Minibinder mutations against 4-hydroxybenzoyl-CoA thioesterase

The binder covers an exposed strand edge of 4-hydroxybenzoyl-CoA thioesterase/acyl-CoA thioester hydrolase, along with a neighboring hydrophobic patch bordered by loops rich in arginine and lysine. The first strand of this 63-residue minibinder pairs with the edge, and two helices lie over the patch. Every structure here is predicted, and every binding outcome is inferred from those predictions without measurement.

Target sequence: MNDDSTTIETREEVMFFDTDIGGVVHNIAYLRMIETARTRLAAKLGMKLRDMAQTQVYPVVVRTEIDYRKPATLGDELVISGRLESVERVRFWVAFEVRRLGEETILISCRQSLALVQMPQGKPMRLPEDWMEKYAHLFLKKGKS

Starting binder sequence: MYRFVIYENPYILRQFLLDNGKEVSKDDVRMFIEIVYGDEFDDEDQEEEFEEAVEELYEALKS

Each trial mutates the working design, meaning the best binder so far, and is compared with it.

Trial 1 changes F to K at position 4 and Y to R at position 7, both in the strand. F4 rests on target Y68, and Y7 lies against and hydrogen bonds to target R63. With these mutations introduced, predicted affinity holds steady, and they are not kept. K4 retains a backbone bond to target I66 but leaves Y68, and R7 puts positive charge near R63. A new salt bridge from binder D39 to R63 may compensate.

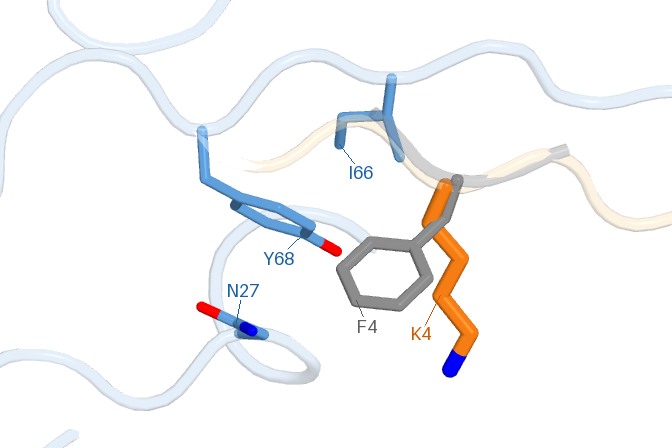
F to K at position 4 near target N27, I66 and Y68, with the old side chain gray, the new one orange and target residues blue. Here and below, any dashes link polar atoms that lie close in one sampled model; the text goes by what most predictions agree on, which may be fewer bonds.

Trial 2 changes F to G at position 4, removing the ring against target Y68, and G to A at position 21, which has no steady target contact. The pair is a predicted improvement for binding and is kept. G4 preserves the backbone bond to target I66, and binder D39 gains a salt bridge with target R91. Alanine may stabilize the first helix, but neither mutation is tested alone.

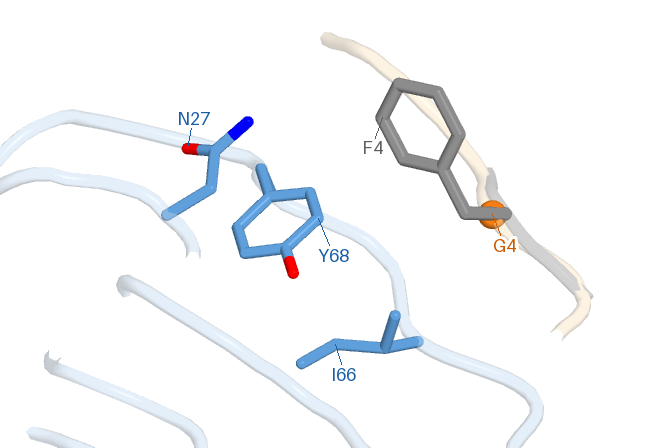
F to G at position 4, with target N27, I66 and Y68.

Trial 3 changes G to I at position 4, N to Y at position 9 and F to Y at position 16. G4 pairs with target I66, N9 touches target V60 and bonds to the V61 backbone, and F16 covers target Q121 through P124. The modelled interface is plausibly less stable, so the set is dropped. I4 reaches target Y68 and Y16 keeps the loop contacts, but Y9 loses the asparagine's hydrogen bonds, a likely cost.

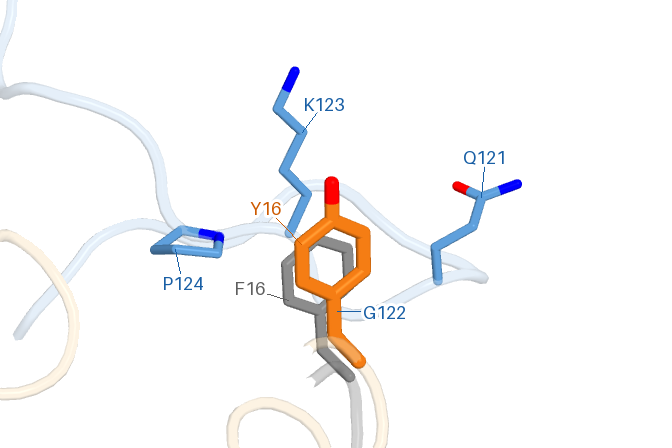
F to Y at position 16, with target Q121 through P124.

Trial 4 changes M to Q at position 1, M to W at position 31 and E to N at position 47. M1 touches target D67 and R69, M31 sits against target V90, P124 and R126, and E47 has no steady partner. Predicted affinity falls, and the working design stands. W31 adds target M125, while Q1 leaves D67 and binder D27 loses its salt bridge to R126. Tryptophan may be too bulky here, though its effect is not isolated.

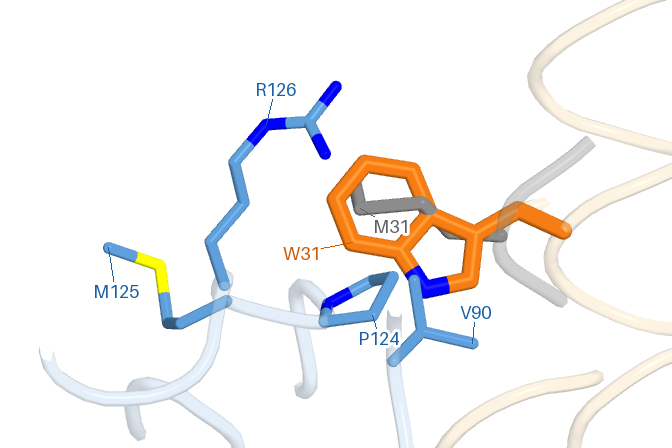
M to W at position 31, with target V90, P124, M125 and R126.

Trial 5 changes Y to T at position 7, F to Y at position 16 and M to Y at position 31. The old residues contact target R63, the Q121 to P124 stretch and the V90 patch, respectively. Together they are a large setback for predicted binding and are discarded. No reliable binding arrangement emerges, so contacts cannot be read. Disturbing three interface sites at once may be too much.

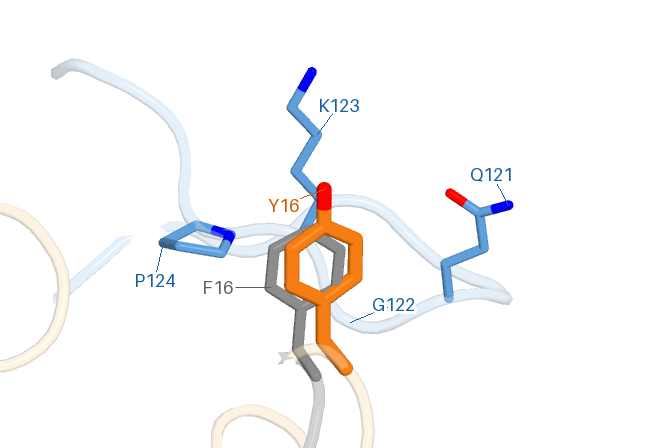
F to Y at position 16, beside target Q121, G122, K123 and P124.

Trial 6 changes D to E at position 43, a loop residue that grazes target K142 and G143. The modelled interface is plausibly more stable, and the mutation is carried forward. E43 has no steady target partner, so contacts do not explain the gain.

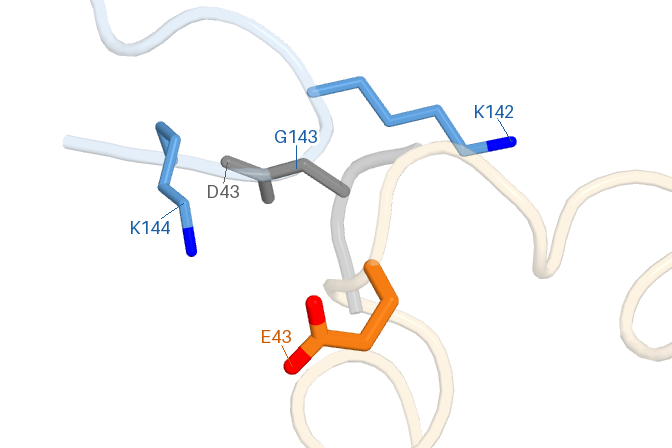
D to E at position 43, with target K142, G143 and K144.

Trial 7 changes V to I at position 5 and P to E at position 10. In the current model, V5 pairs with target I66 and touches Y68, while P10 skims target V62. With both introduced, predicted affinity rises, and both are kept. I5 only brushes target R63 and T64, and E10 has no steady contact. The benefit may be indirect, since binder N9 gains a bond to the target V61 backbone and binder D39 a salt bridge to R63.

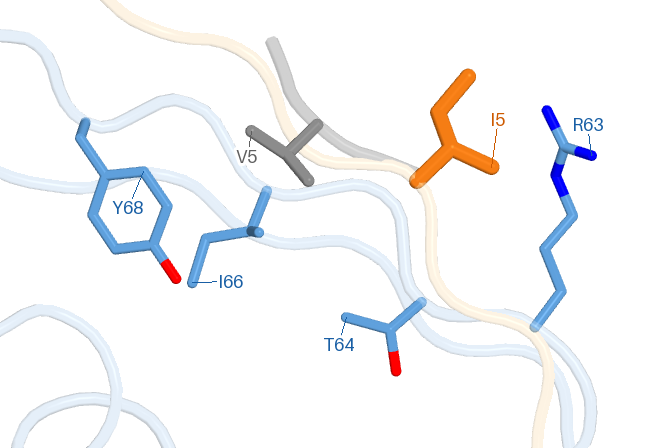
V to I at position 5, with target R63, T64, I66 and Y68.

Trial 8 changes D to E at position 28, F to Y at position 41 and D to Q at position 42. D28 scarcely reaches target K123 and P124, the F41 backbone bonds to target K142, and D42 grazes target R91 and K142. The set is a predicted improvement and joins the working design. E28 forms a salt bridge with K123, plausibly through its longer reach, while Y41 and Q42 make only glancing contact. Binder D27, M31 and D39 also gain target R89, M125 and W93, respectively, so no single mutation can be credited.

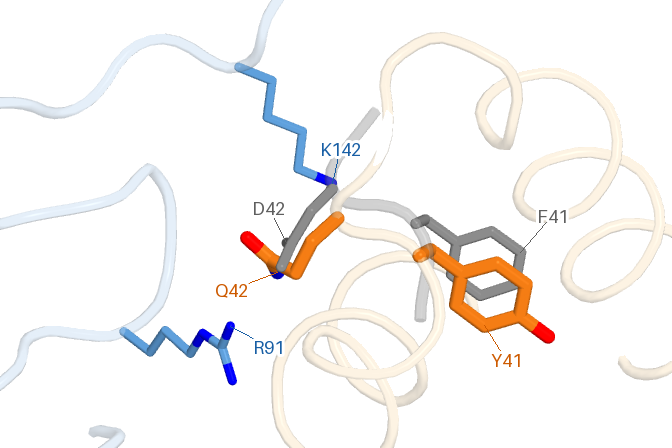
D to Q at position 42 and F to Y at position 41, with target R91 and K142.

Trial 9 changes R to F at position 3, R to Y at position 30 and M to R at position 31. R3 forms salt bridges with target E65 and D67, R30 brushes target R89, and M31 lies on target V90 and P124 through R126. The modelled interface is plausibly far less stable, and the set is dropped. The binder cannot be placed with confidence. Removing the salt bridges and putting charge on a hydrophobic patch beside R126 could both contribute.

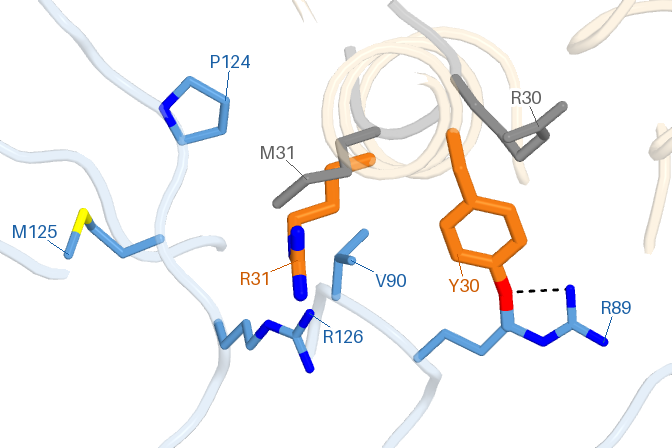
M to R at position 31 and R to Y at position 30, with target R89, V90 and P124 through R126.

Trial 10 changes Y to P at position 2 and E to Q at position 8, whose backbones pair with target Y68 and V62, respectively. Predicted affinity falls, and neither is kept. Both pairings survive, and Q8 adds a hydrogen bond to target T64. Proline may strain the strand, but the contacts give no clear cause.

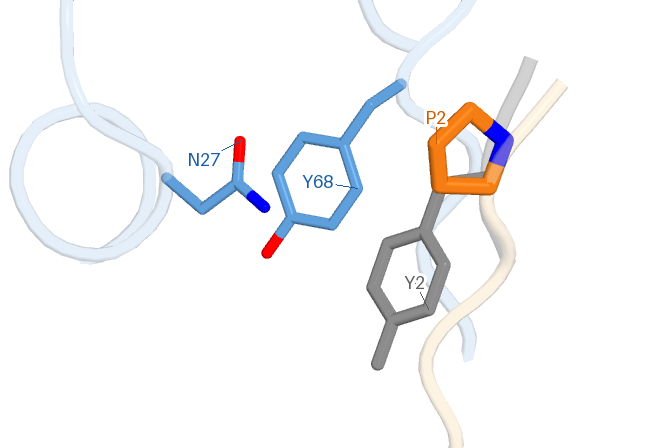
Y to P at position 2, with target N27 and Y68.

Trial 11 changes Y to H at position 7, where tyrosine touches target V62 and R63. The mutation is neutral for predicted binding, and tyrosine stays. Histidine leaves V62 but still lies against and hydrogen bonds to R63, suggesting that either polar ring serves.

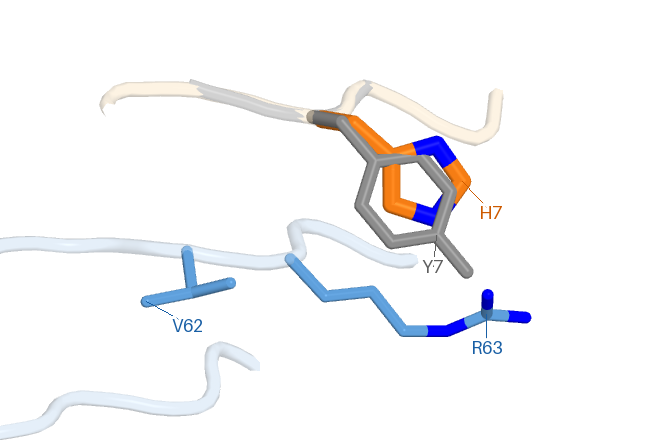
Y to H at position 7, with target V62 and R63.

Trial 12 changes G to E at position 38, where the second helix just meets target R91. The modelled interface is plausibly less stable, so glycine stays. E38 sits near target E88, and binder I12 and D39 lose their packing against target M119 and W93. Repulsion between the glutamates may shift the binder.

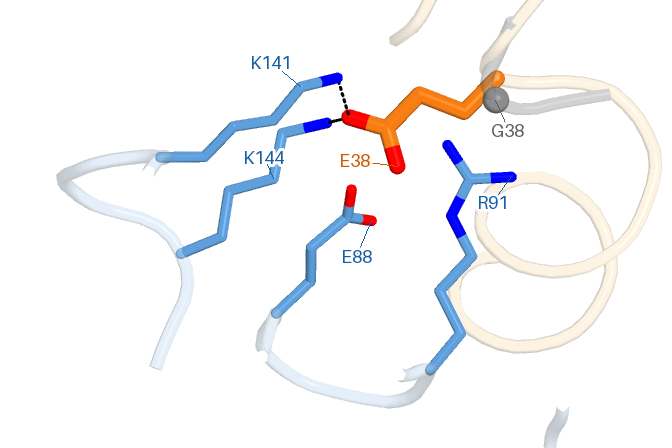
G to E at position 38, with target E88, R91, K141 and K144.

Trial 13 changes G to R at position 38, D to S at position 39 and E to D at position 44. G38 grazes target R91, D39 forms salt bridges with target R63 and R91 and touches W93, and E44 rests on target G143. With these introduced, predicted affinity falls, and they are discarded. R38 lies against target R91 and K142, S39 has only a hydrogen bond to R91, and D44 has no steady contact. Trading an acid for a base in such positive surroundings is a likely cause.

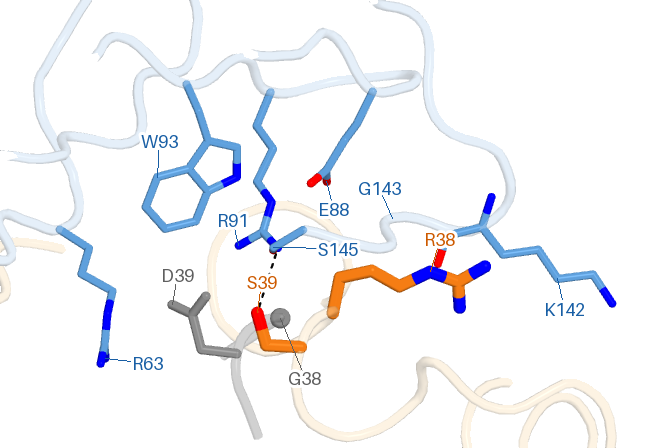
D to S at position 39 and G to R at position 38, with target R63, E88, R91, W93 and K142.

Trial 14 changes G to H at position 4, which pairs with target I66, and E to D at position 47, which lacks a steady partner. The pair is a neutral change for predicted binding and is not adopted. H4 keeps the backbone bond, and D47 gains a salt bridge with target K142 that may be too exposed to add much.

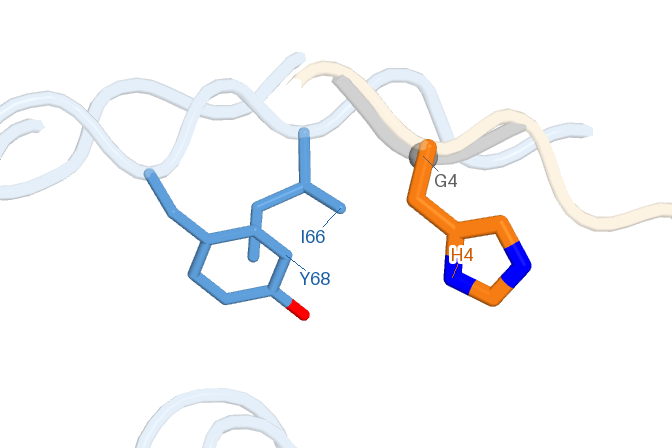
G to H at position 4, with target I66 and Y68.

Trial 15 changes D to E at position 27, which forms salt bridges with target R89 and R126. The modelled interface is plausibly as stable as before, and aspartate stays. E27 keeps only the R89 bridge, and binder D39 leaves target W93, suggesting that neither lost contact is essential.

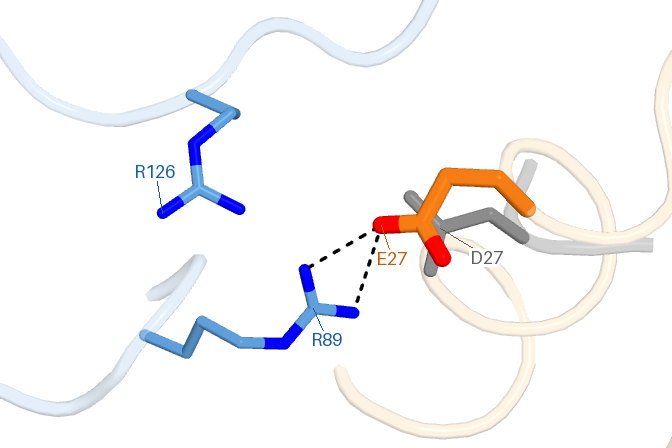
D to E at position 27, with target R89 and R126.

Trial 16 changes G to F at position 4 and I to V at position 5, restoring the starting residues. G4 pairs with target I66, and I5 now rests on target R63. Predicted affinity holds steady, and the working design is unchanged. Both contacts persist, and F4 regains target Y68. This hints that the earlier gains owed something to the accompanying mutations at binder positions 21 and 10.

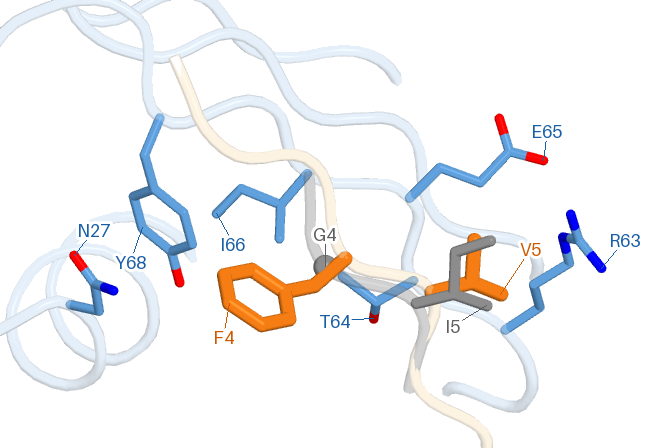
G to F at position 4 and I to V at position 5, with target R63 through I66 and Y68.

Trial 17 changes E to W at position 8, F to Q at position 16 and E to I at position 44. E8 touches target V61 and pairs with V62, F16 covers target Q121 through P124, and E44 meets target G143. The set is a large setback for predicted binding and is dropped. No dependable model of the complex results. Crowding at the strand and loss of the ring at position 16 are both possible causes.

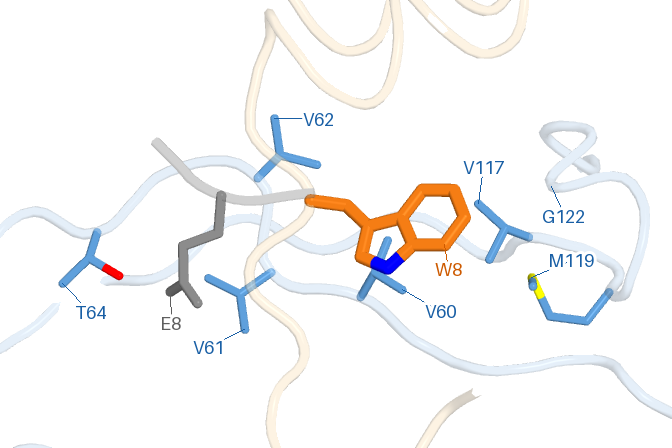
E to W at position 8, with target V60, V61, V62, T64, V117, M119 and G122.

The best design is the one from trial 8, with a confidently modelled interface and far better predicted binding than the start. Its new residues are G4, I5, E10, A21, E28, Y41, Q42 and E43.

Final binder sequence: MYRGIIYENEYILRQFLLDNAKEVSKDEVRMFIEIVYGDEYQEEDQEEEFEEAVEELYEALKS

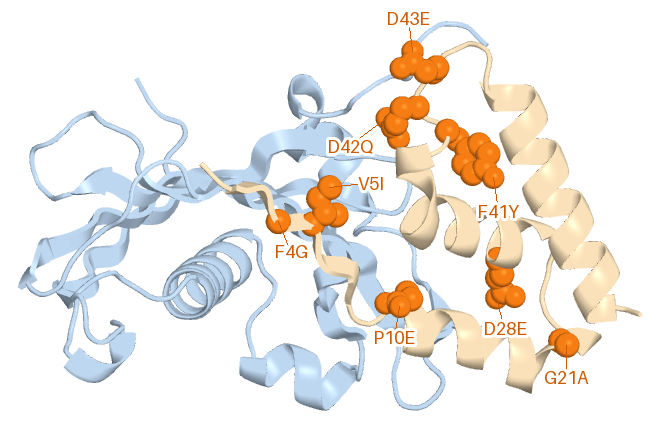
The final complex, with the target pale blue, the binder pale orange and side chains that differ from the start as orange spheres.

The predictions favor a binder strand whose positions 2, 4, 6 and 8 pair through the backbone with target Y68, I66, T64 and V62. Position 4 accepts varied side chains, while position 7 suits a polar ring against target R63. Binder R3 complements target E65 and D67, and binder N9 bonds to the target V61 backbone. On the helices, hydrophobic binder residues I12, L13, F16, M31 and I35 cover the patch around target V62, V90, V117 and P124. Acids at binder positions 27, 28, 34 and 39 meet the target's positive rim of R63, R89, R91, K123 and R126.

The predictions disfavor glutamate at binder position 38, near target E88. Less certainly, because these mutations come in groups, they also argue against proline at position 2, bulky rings at 8 or 9, aromatic or charged residues at 31, and replacing binder R3, F16 or D39.